Side-chain changes in a minibinder against DinB

The target was the damage-inducible protein DinB from Acidobacteriota.

Target sequence: MTLREFYLQRRQAEFPVFMRVLKAISKDQLNYKPAERSPSAEQLVWTLTTELKSCLDVVIDNKAEWKSVPPPSIDEMLEKFERWSNELTDRVSKMDEEAWNRTAQFYVNGKVVSEQPVGTFLWFILFDAIHHRGQLAAYLRPMGSKVPAIYGPSADEPSKT

Starting binder sequence: MINFSKEEFKAKKELLRLFEEVLKDRSKKNLKKVIKKVDESEFRKRSYFLFFRNFLIEEIRKS

Computed backbone of the complex, before any changes:
Amino acid sequence: MTLREFYLQRRQAEFPVFMRVLKAISKDQLNYKPAERSPSAEQLVWTLTTELKSCLDVVIDNKAEWKSVPPPSIDEMLEKFERWSNELTDRVSKMDEEAWNRTAQFYVNGKVVSEQPVGTFLWFILFDAIHHRGQLAAYLRPMGSKVPAIYGPSADEPSKT
Amino acid sequence: MINFSKEEFKAKKELLRLFEEVLKDRSKKNLKKVIKKVDESEFRKRSYFLFFRNFLIEEIRKS
């Protein structure tokens, strides 16, 4: 089993967990944040969604760029998350090892800030997404939402302030 | 956020190396060895390390 094949297995296993957490957020609670410097629930949803777009850009173009784009509606963010997750899985399933190991670049303000193989970016972004899912899940209890099971009793993480 | 700090990069790189160890040998003995490495890591409390630890426990139960 290659890292690419393992990545596909992990995305397939993690997708329903992401959907459970995302669907637990109501429209009335998008502005919630535990502290002034913390991201809002809306910002966390958009971060999770745009990370998938960055993965697609890395796979398709071998580059991605951070862009400050305002979040659309929560319904559109969830639609994009689901659609882009499915597209990413399909595209990665069709990659060979040469494409998986090809160098990609991440840009901020026109500057390259990271240069890694495609597969390394995909894994690192998935790890980052799991972290942000944990942040968002920790918001659900203070927001009065049901907290979905993620990893059993140890799944909750403290909110950052 | 994809613009990772040096510490975040180090943590993610360590975890990816541990994934490679699992891929080389999926036996219960090796999975338990990798769990020990996770528990000894300075990053053991990060969400993606806790995620990986739970994954290893579930793999042992399946095998």

The structures and binding effects described here, however reasonable, were computed and not measured.

The first variant combined L15F and E20L in the binder's first helix, and predicted affinity decreased sharply. Leu15 had rested against target Phe127 and Glu20 against target Leu3, but the mutated binder could not be placed reliably. A phenyl ring may have crowded Phe127, although either mutation could have been responsible. Neither was kept.

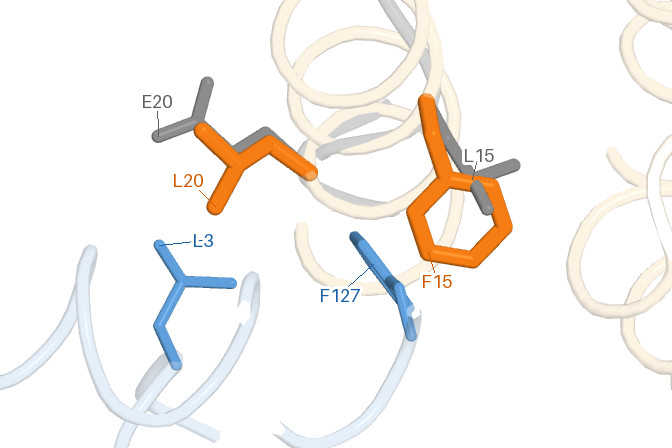
L15F and E20L are overlaid on the earlier pose near target Leu3 and Phe127, with old side chains in gray, new ones in orange and target residues in blue. These views use one predicted model apiece and draw its polar contacts as dashes; the text counts only contacts that most of the models share.

Pairing I2D in the N-terminal loop with Y48F in the third helix was predicted to diminish binding. Ile2 had packed against target Phe106 and Ile125, whereas Asp2 found no lasting partner, plausibly because a carboxylate suits that nonpolar patch poorly. Phe48 met target Phe127 as the tyrosine had. The binder shifted, gaining contacts along its first helix but losing the backbone hydrogen bonds from its Met1 to target Glu51 and Asp128, and the packing of its Phe4 against target Phe124. The starting design was retained.

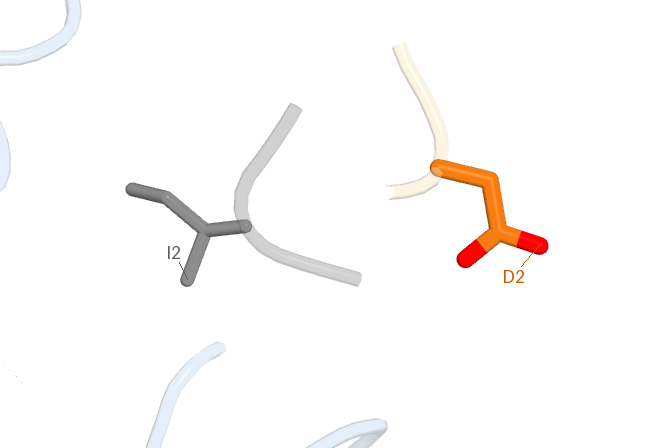
I2D is shown with the old binder superimposed on the new pose.

With L15E alone, the binder ranked far lower and had no dependable placement. The leucine had covered target Phe127, and burying a charge against that ring would probably cost hydration with little in return. The mutation was dropped.

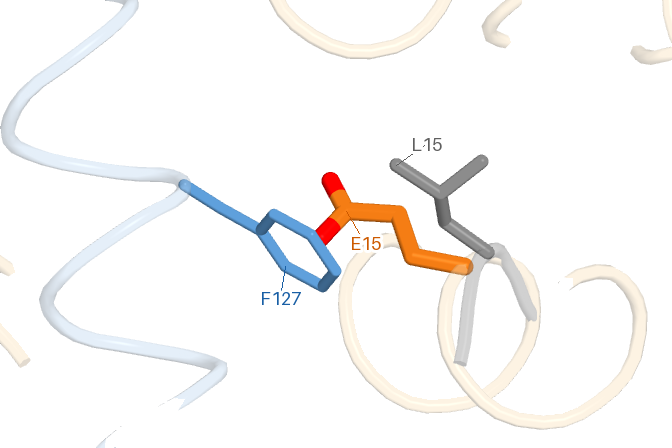
L15E is overlaid on the earlier pose beside target Phe127.

Introducing E20P with the loop mutation R26Y greatly decreased predicted affinity. The binder adopted a different pose, with Pro20 against target Thr120, whereas Glu20 had met Leu3. Arg26 had only grazed target Met1, and Tyr26 made no persistent contact. Proline lacks the amide hydrogen needed within a helix and may have distorted this one, though its effect was not isolated. Both mutations were discarded.

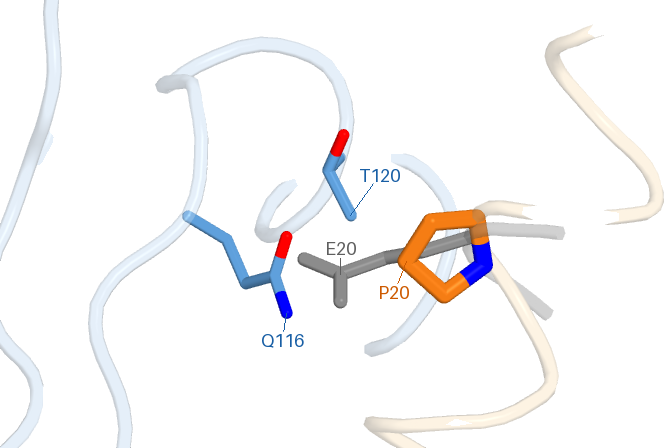
E20P appears with target Gln116 and Thr120, with the old binder superimposed on the new pose.

F51L, in the third helix, was predicted to boost binding greatly. Phe51 had lain against target Arg10, Glu14, Ile130 and Tyr151, and leucine kept all but Arg10, which binder Phe55 also ceased to touch. Meanwhile, binder Lys13 reached target Phe124, and binder Leu16 reached Phe124 and Phe127. Leucine may have let the helices settle more favorably, but the same new contacts had appeared in the lower-ranked I2D/Y48F variant, so they were an incomplete explanation. This became the best design so far.

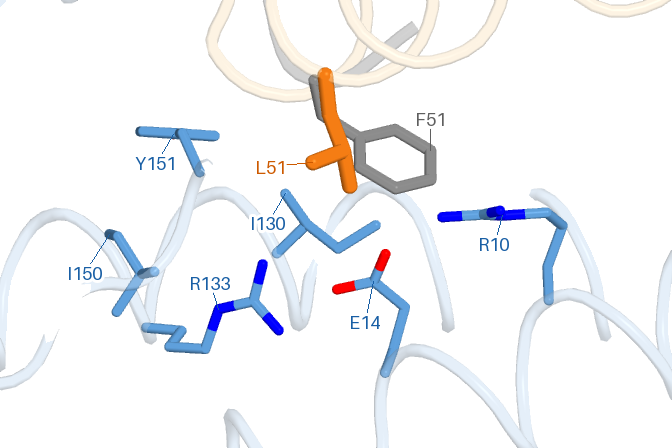
F51L is shown among target Arg10, Glu14, Ile130, Arg133, Ile150 and Tyr151.

On that background, L23Y caused a large decrease in predicted affinity. Leu23, near the end of the first helix, had nestled against target Met1, Leu3 and Phe6, and with tyrosine no convincing complex emerged. The longer, rigid side chain and its hydroxyl probably fitted this nonpolar patch poorly. Leucine stayed.

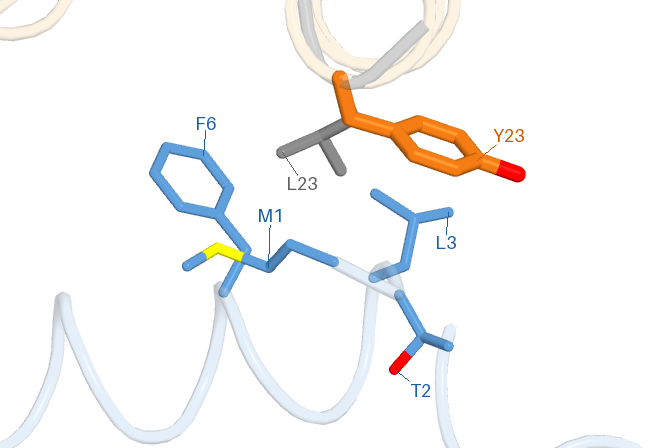
L23Y is overlaid on the earlier pose near target Met1, Thr2, Leu3 and Phe6.

The variant carrying K12Q in the first helix and F55Y in the third ranked higher. Gln12 gave up the lysine's salt bridge to target Asp128 but preserved its hydrogen bond to the backbone of target Phe124 and its packing against Phe124 and Phe127. Tyr55 still touched target Phe6 and added Arg10, whose guanidinium group can associate favorably with aromatic rings. The salt bridge thus appeared dispensable, although the gain could not be assigned to either mutation. Both entered the best design so far.

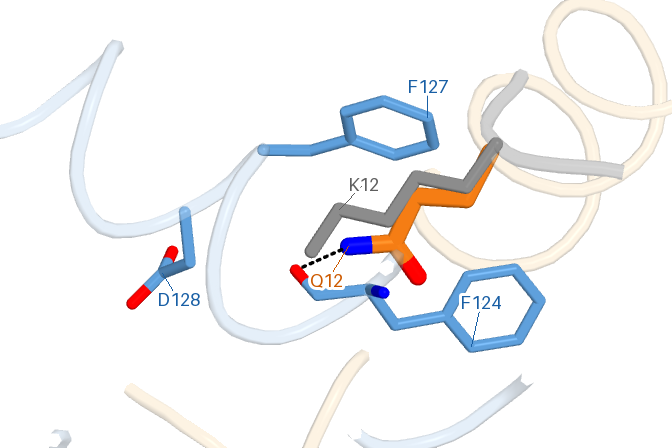
K12Q is shown beside target Phe124, Phe127 and Asp128.

F4Y, in the N-terminal loop, was predicted to diminish binding severely. Phe4 had sat against target Phe124 and Asp128, and the variant had no well-defined position on the target. Since only a hydroxyl had been added, the site probably lacked room for it or could not compensate for its burial. Phenylalanine was retained.

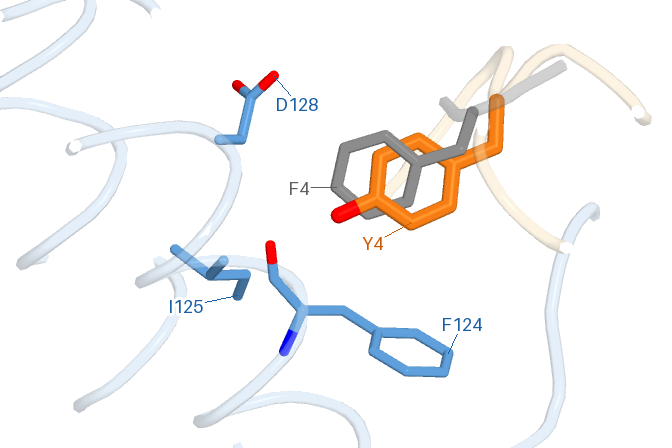
F4Y is overlaid on the earlier pose with target Phe124, Ile125 and Asp128.

Together, M1N and L15I left predicted affinity essentially unchanged. Binder Met1 had touched target Trp66 and used its backbone to hydrogen-bond with target Asp128 and His132. Asn1 lost Trp66 and bonded to target Glu51 and Asp128, again through its backbone, which may explain the tolerance for a different side chain. Ile15 maintained the aliphatic contact with target Phe127, while binder Leu51 lost touch with target Glu14. The pair was not carried forward.

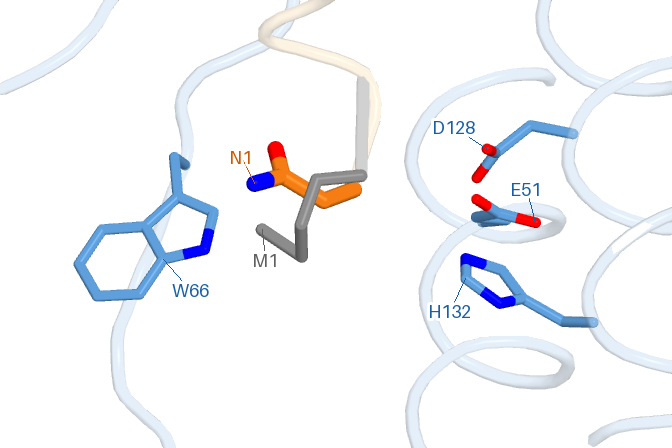
M1N is shown with target Glu51, Trp66, Asp128 and His132.

When F19I in the first helix accompanied L51W in the third, predicted affinity increased. Ile19 retained target Phe6, Trp123 and Phe127 but no longer reached Leu3. Trp51 kept target Glu14 and Ile130, exchanged Tyr151 for Arg10, and formed a hydrogen bond to Glu14. Binder Ser47 also met target His131. The indole NH offers a donor that leucine and phenylalanine side chains lack, so the earlier gain from leucine need not have reflected a simple preference for small residues. The smaller Ile19 may also have contributed, and both mutations joined the best design so far.

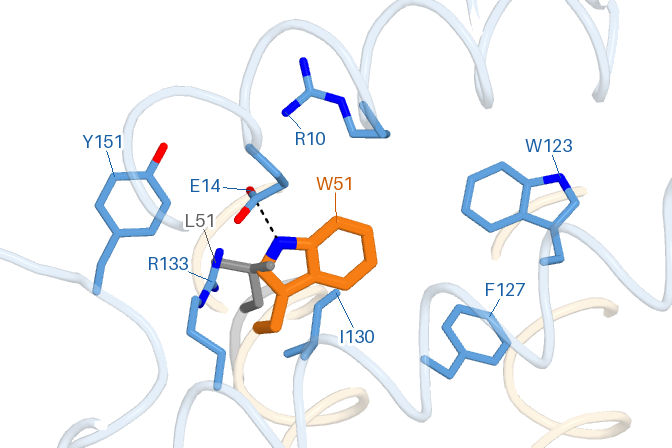
L51W is shown among target Arg10, Glu14, Trp123, Phe127, Ile130, Arg133 and Tyr151.

The F9Y variant, altered in the first helix, ranked about the same. Tyr9 preserved the ring contact with target Phe124 and added a hydrogen bond to target Ser114, while binder Asn3 moved from target Val108 to Val113. The new bond may merely have replaced one to water. The mutation was not adopted.

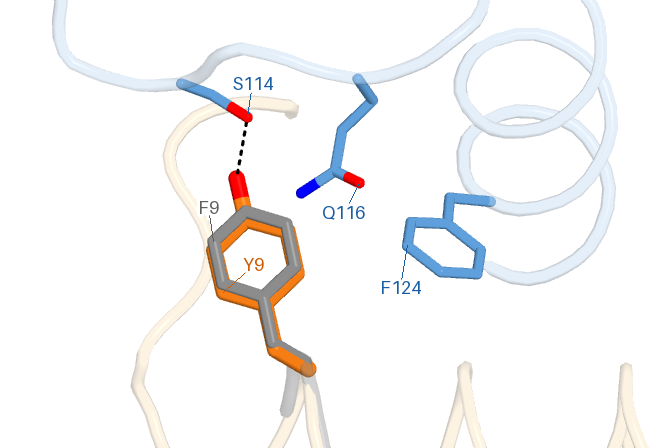
F9Y is shown near target Ser114, Gln116 and Phe124.

Combining F9Y with F52Y made no appreciable difference to predicted binding. Tyr9 again contacted target Ser114 and Phe124, and in the third helix Tyr52 leaned against target Phe6, which Phe52 had only brushed. The added contacts brought no evident advantage, and both phenylalanines remained.

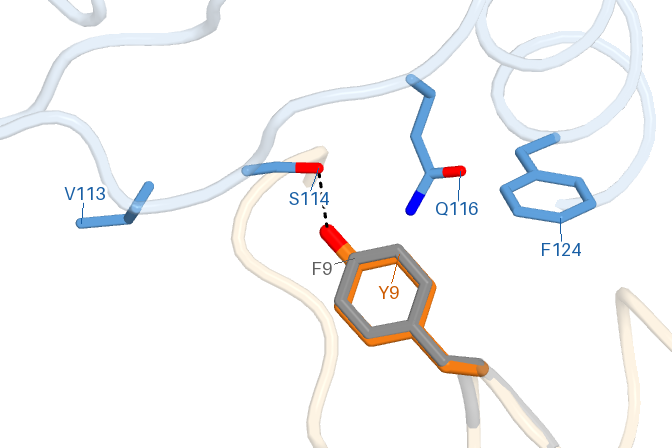
F9Y is shown with target Val113, Ser114, Gln116 and Phe124.

After Q12M, predicted affinity held roughly steady. Methionine lost the glutamine's hydrogen bond to the backbone of target Phe124, but still lay along Phe124 and Phe127 and also touched target Asp128. Packing, common to lysine, glutamine and methionine here, may have mattered more than any particular polar bond. Gln12 was kept.

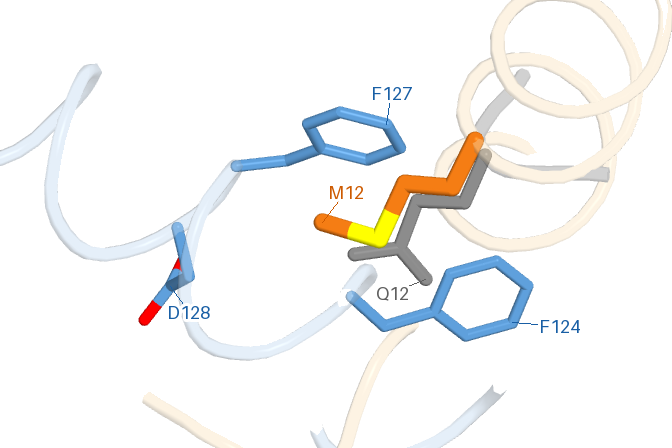
Q12M is shown beside target Phe124, Phe127 and Asp128.

A variant with E20I and L23E, both in the first helix, ranked far lower. Glu20 had touched target Leu3, and Leu23 had covered target Met1, Leu3 and Phe6, but now no reliable arrangement was found. A charge on that nonpolar patch was a likely cause, consistent with the sensitivity seen for L23Y, although Ile20 could have contributed. Both were set aside.

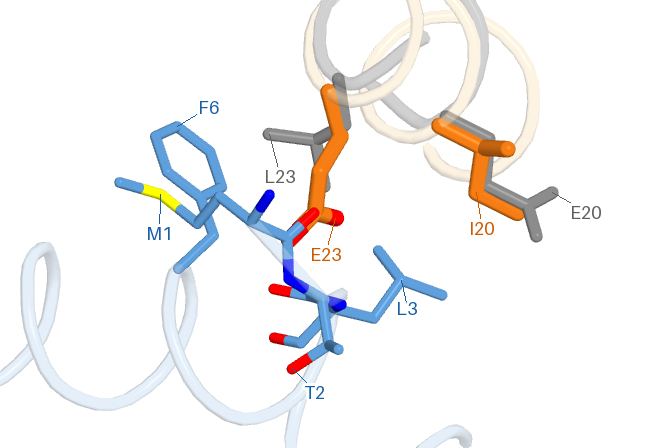
E20I and L23E are overlaid on the earlier pose near target Met1, Thr2, Leu3 and Phe6.

L16I with L50M was predicted to leave binding much as it was. In the first helix, Ile16 kept target Trp123 and Phe124 and traded Leu3 for Phe127, apparently an even exchange of nonpolar contacts. In the third, Leu50 had scarcely reached target Asp156, and Met50 had no consistent partner. Neither mutation was retained.

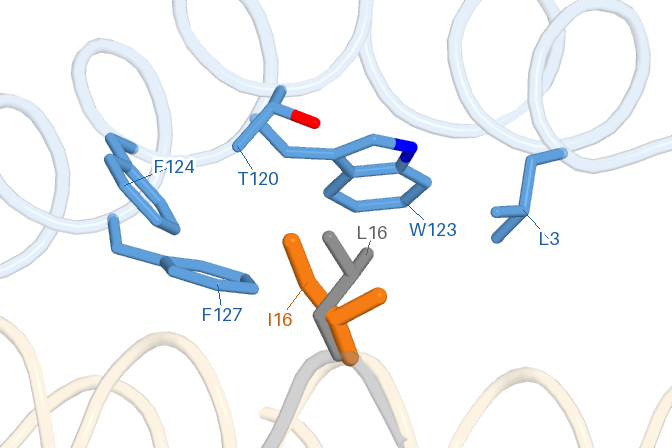
L16I is shown among target Leu3, Thr120, Trp123, Phe124 and Phe127.

The combination of Q12M and I35L ranked about level with the best design so far. Met12 again replaced a hydrogen bond with packing against target Asp128, and position 35, in the second helix, made no regular target contact with either side chain. Binder Glu8 came close to the similarly charged Asp128, with no apparent net penalty. These mutations were also left out.

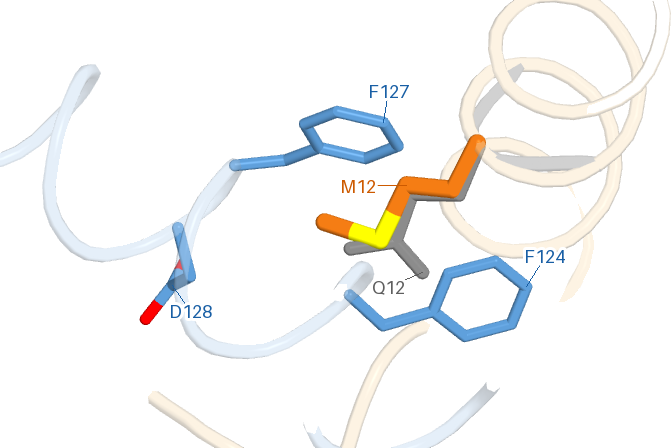
Q12M is shown with target Phe124, Phe127 and Asp128.

The best design overall carried K12Q, F19I, F51W and F55Y, and ranked far higher than the starting binder, with a confidently predicted interface.

Final binder sequence: MINFSKEEFKAQKELLRLIEEVLKDRSKKNLKKVIKKVDESEFRKRSYFLWFRNYLIEEIRKS

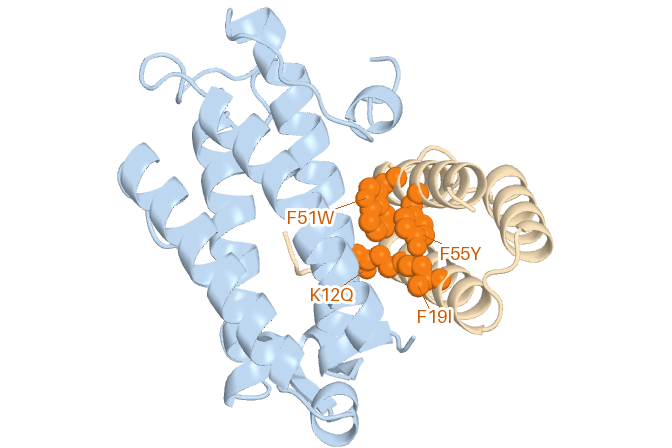
The whole final complex is shown with the target in pale blue, the binder in pale orange and the side chains that differ from the start as orange spheres.

Taken together, the predictions favored a largely nonpolar first-helix face, with binder positions 9, 12, 15, 16 and 19 covering the patch formed by target Trp123, Phe124 and Phe127, and Leu23 meeting target Met1, Leu3 and Phe6. Position 9 accepted phenylalanine or tyrosine, and position 12 glutamine or methionine. Branched aliphatic residues suited positions 15, 16 and 19. In the binder's N-terminal loop, the favored arrangement had Ile2, Phe4 and backbone hydrogen bonds from residue 1. On the third helix, it placed an aromatic residue 48 against target Phe127, Trp51 against target Arg10, Glu14 and Ile130, and Tyr55 against target Phe6 and Arg10, although Trp51 was assessed only alongside Ile19, and Tyr55 was introduced with Gln12.

The predictions argued most directly against a negative charge at binder position 15 and tyrosine at position 4 or 23. Less certainly, because they came in pairs with other mutations, they disfavored acidic residues at positions 2 and 23, phenylalanine at 15 and proline at 20. Extra hydroxyls at positions 9 and 52 were tolerated but offered no predicted gain.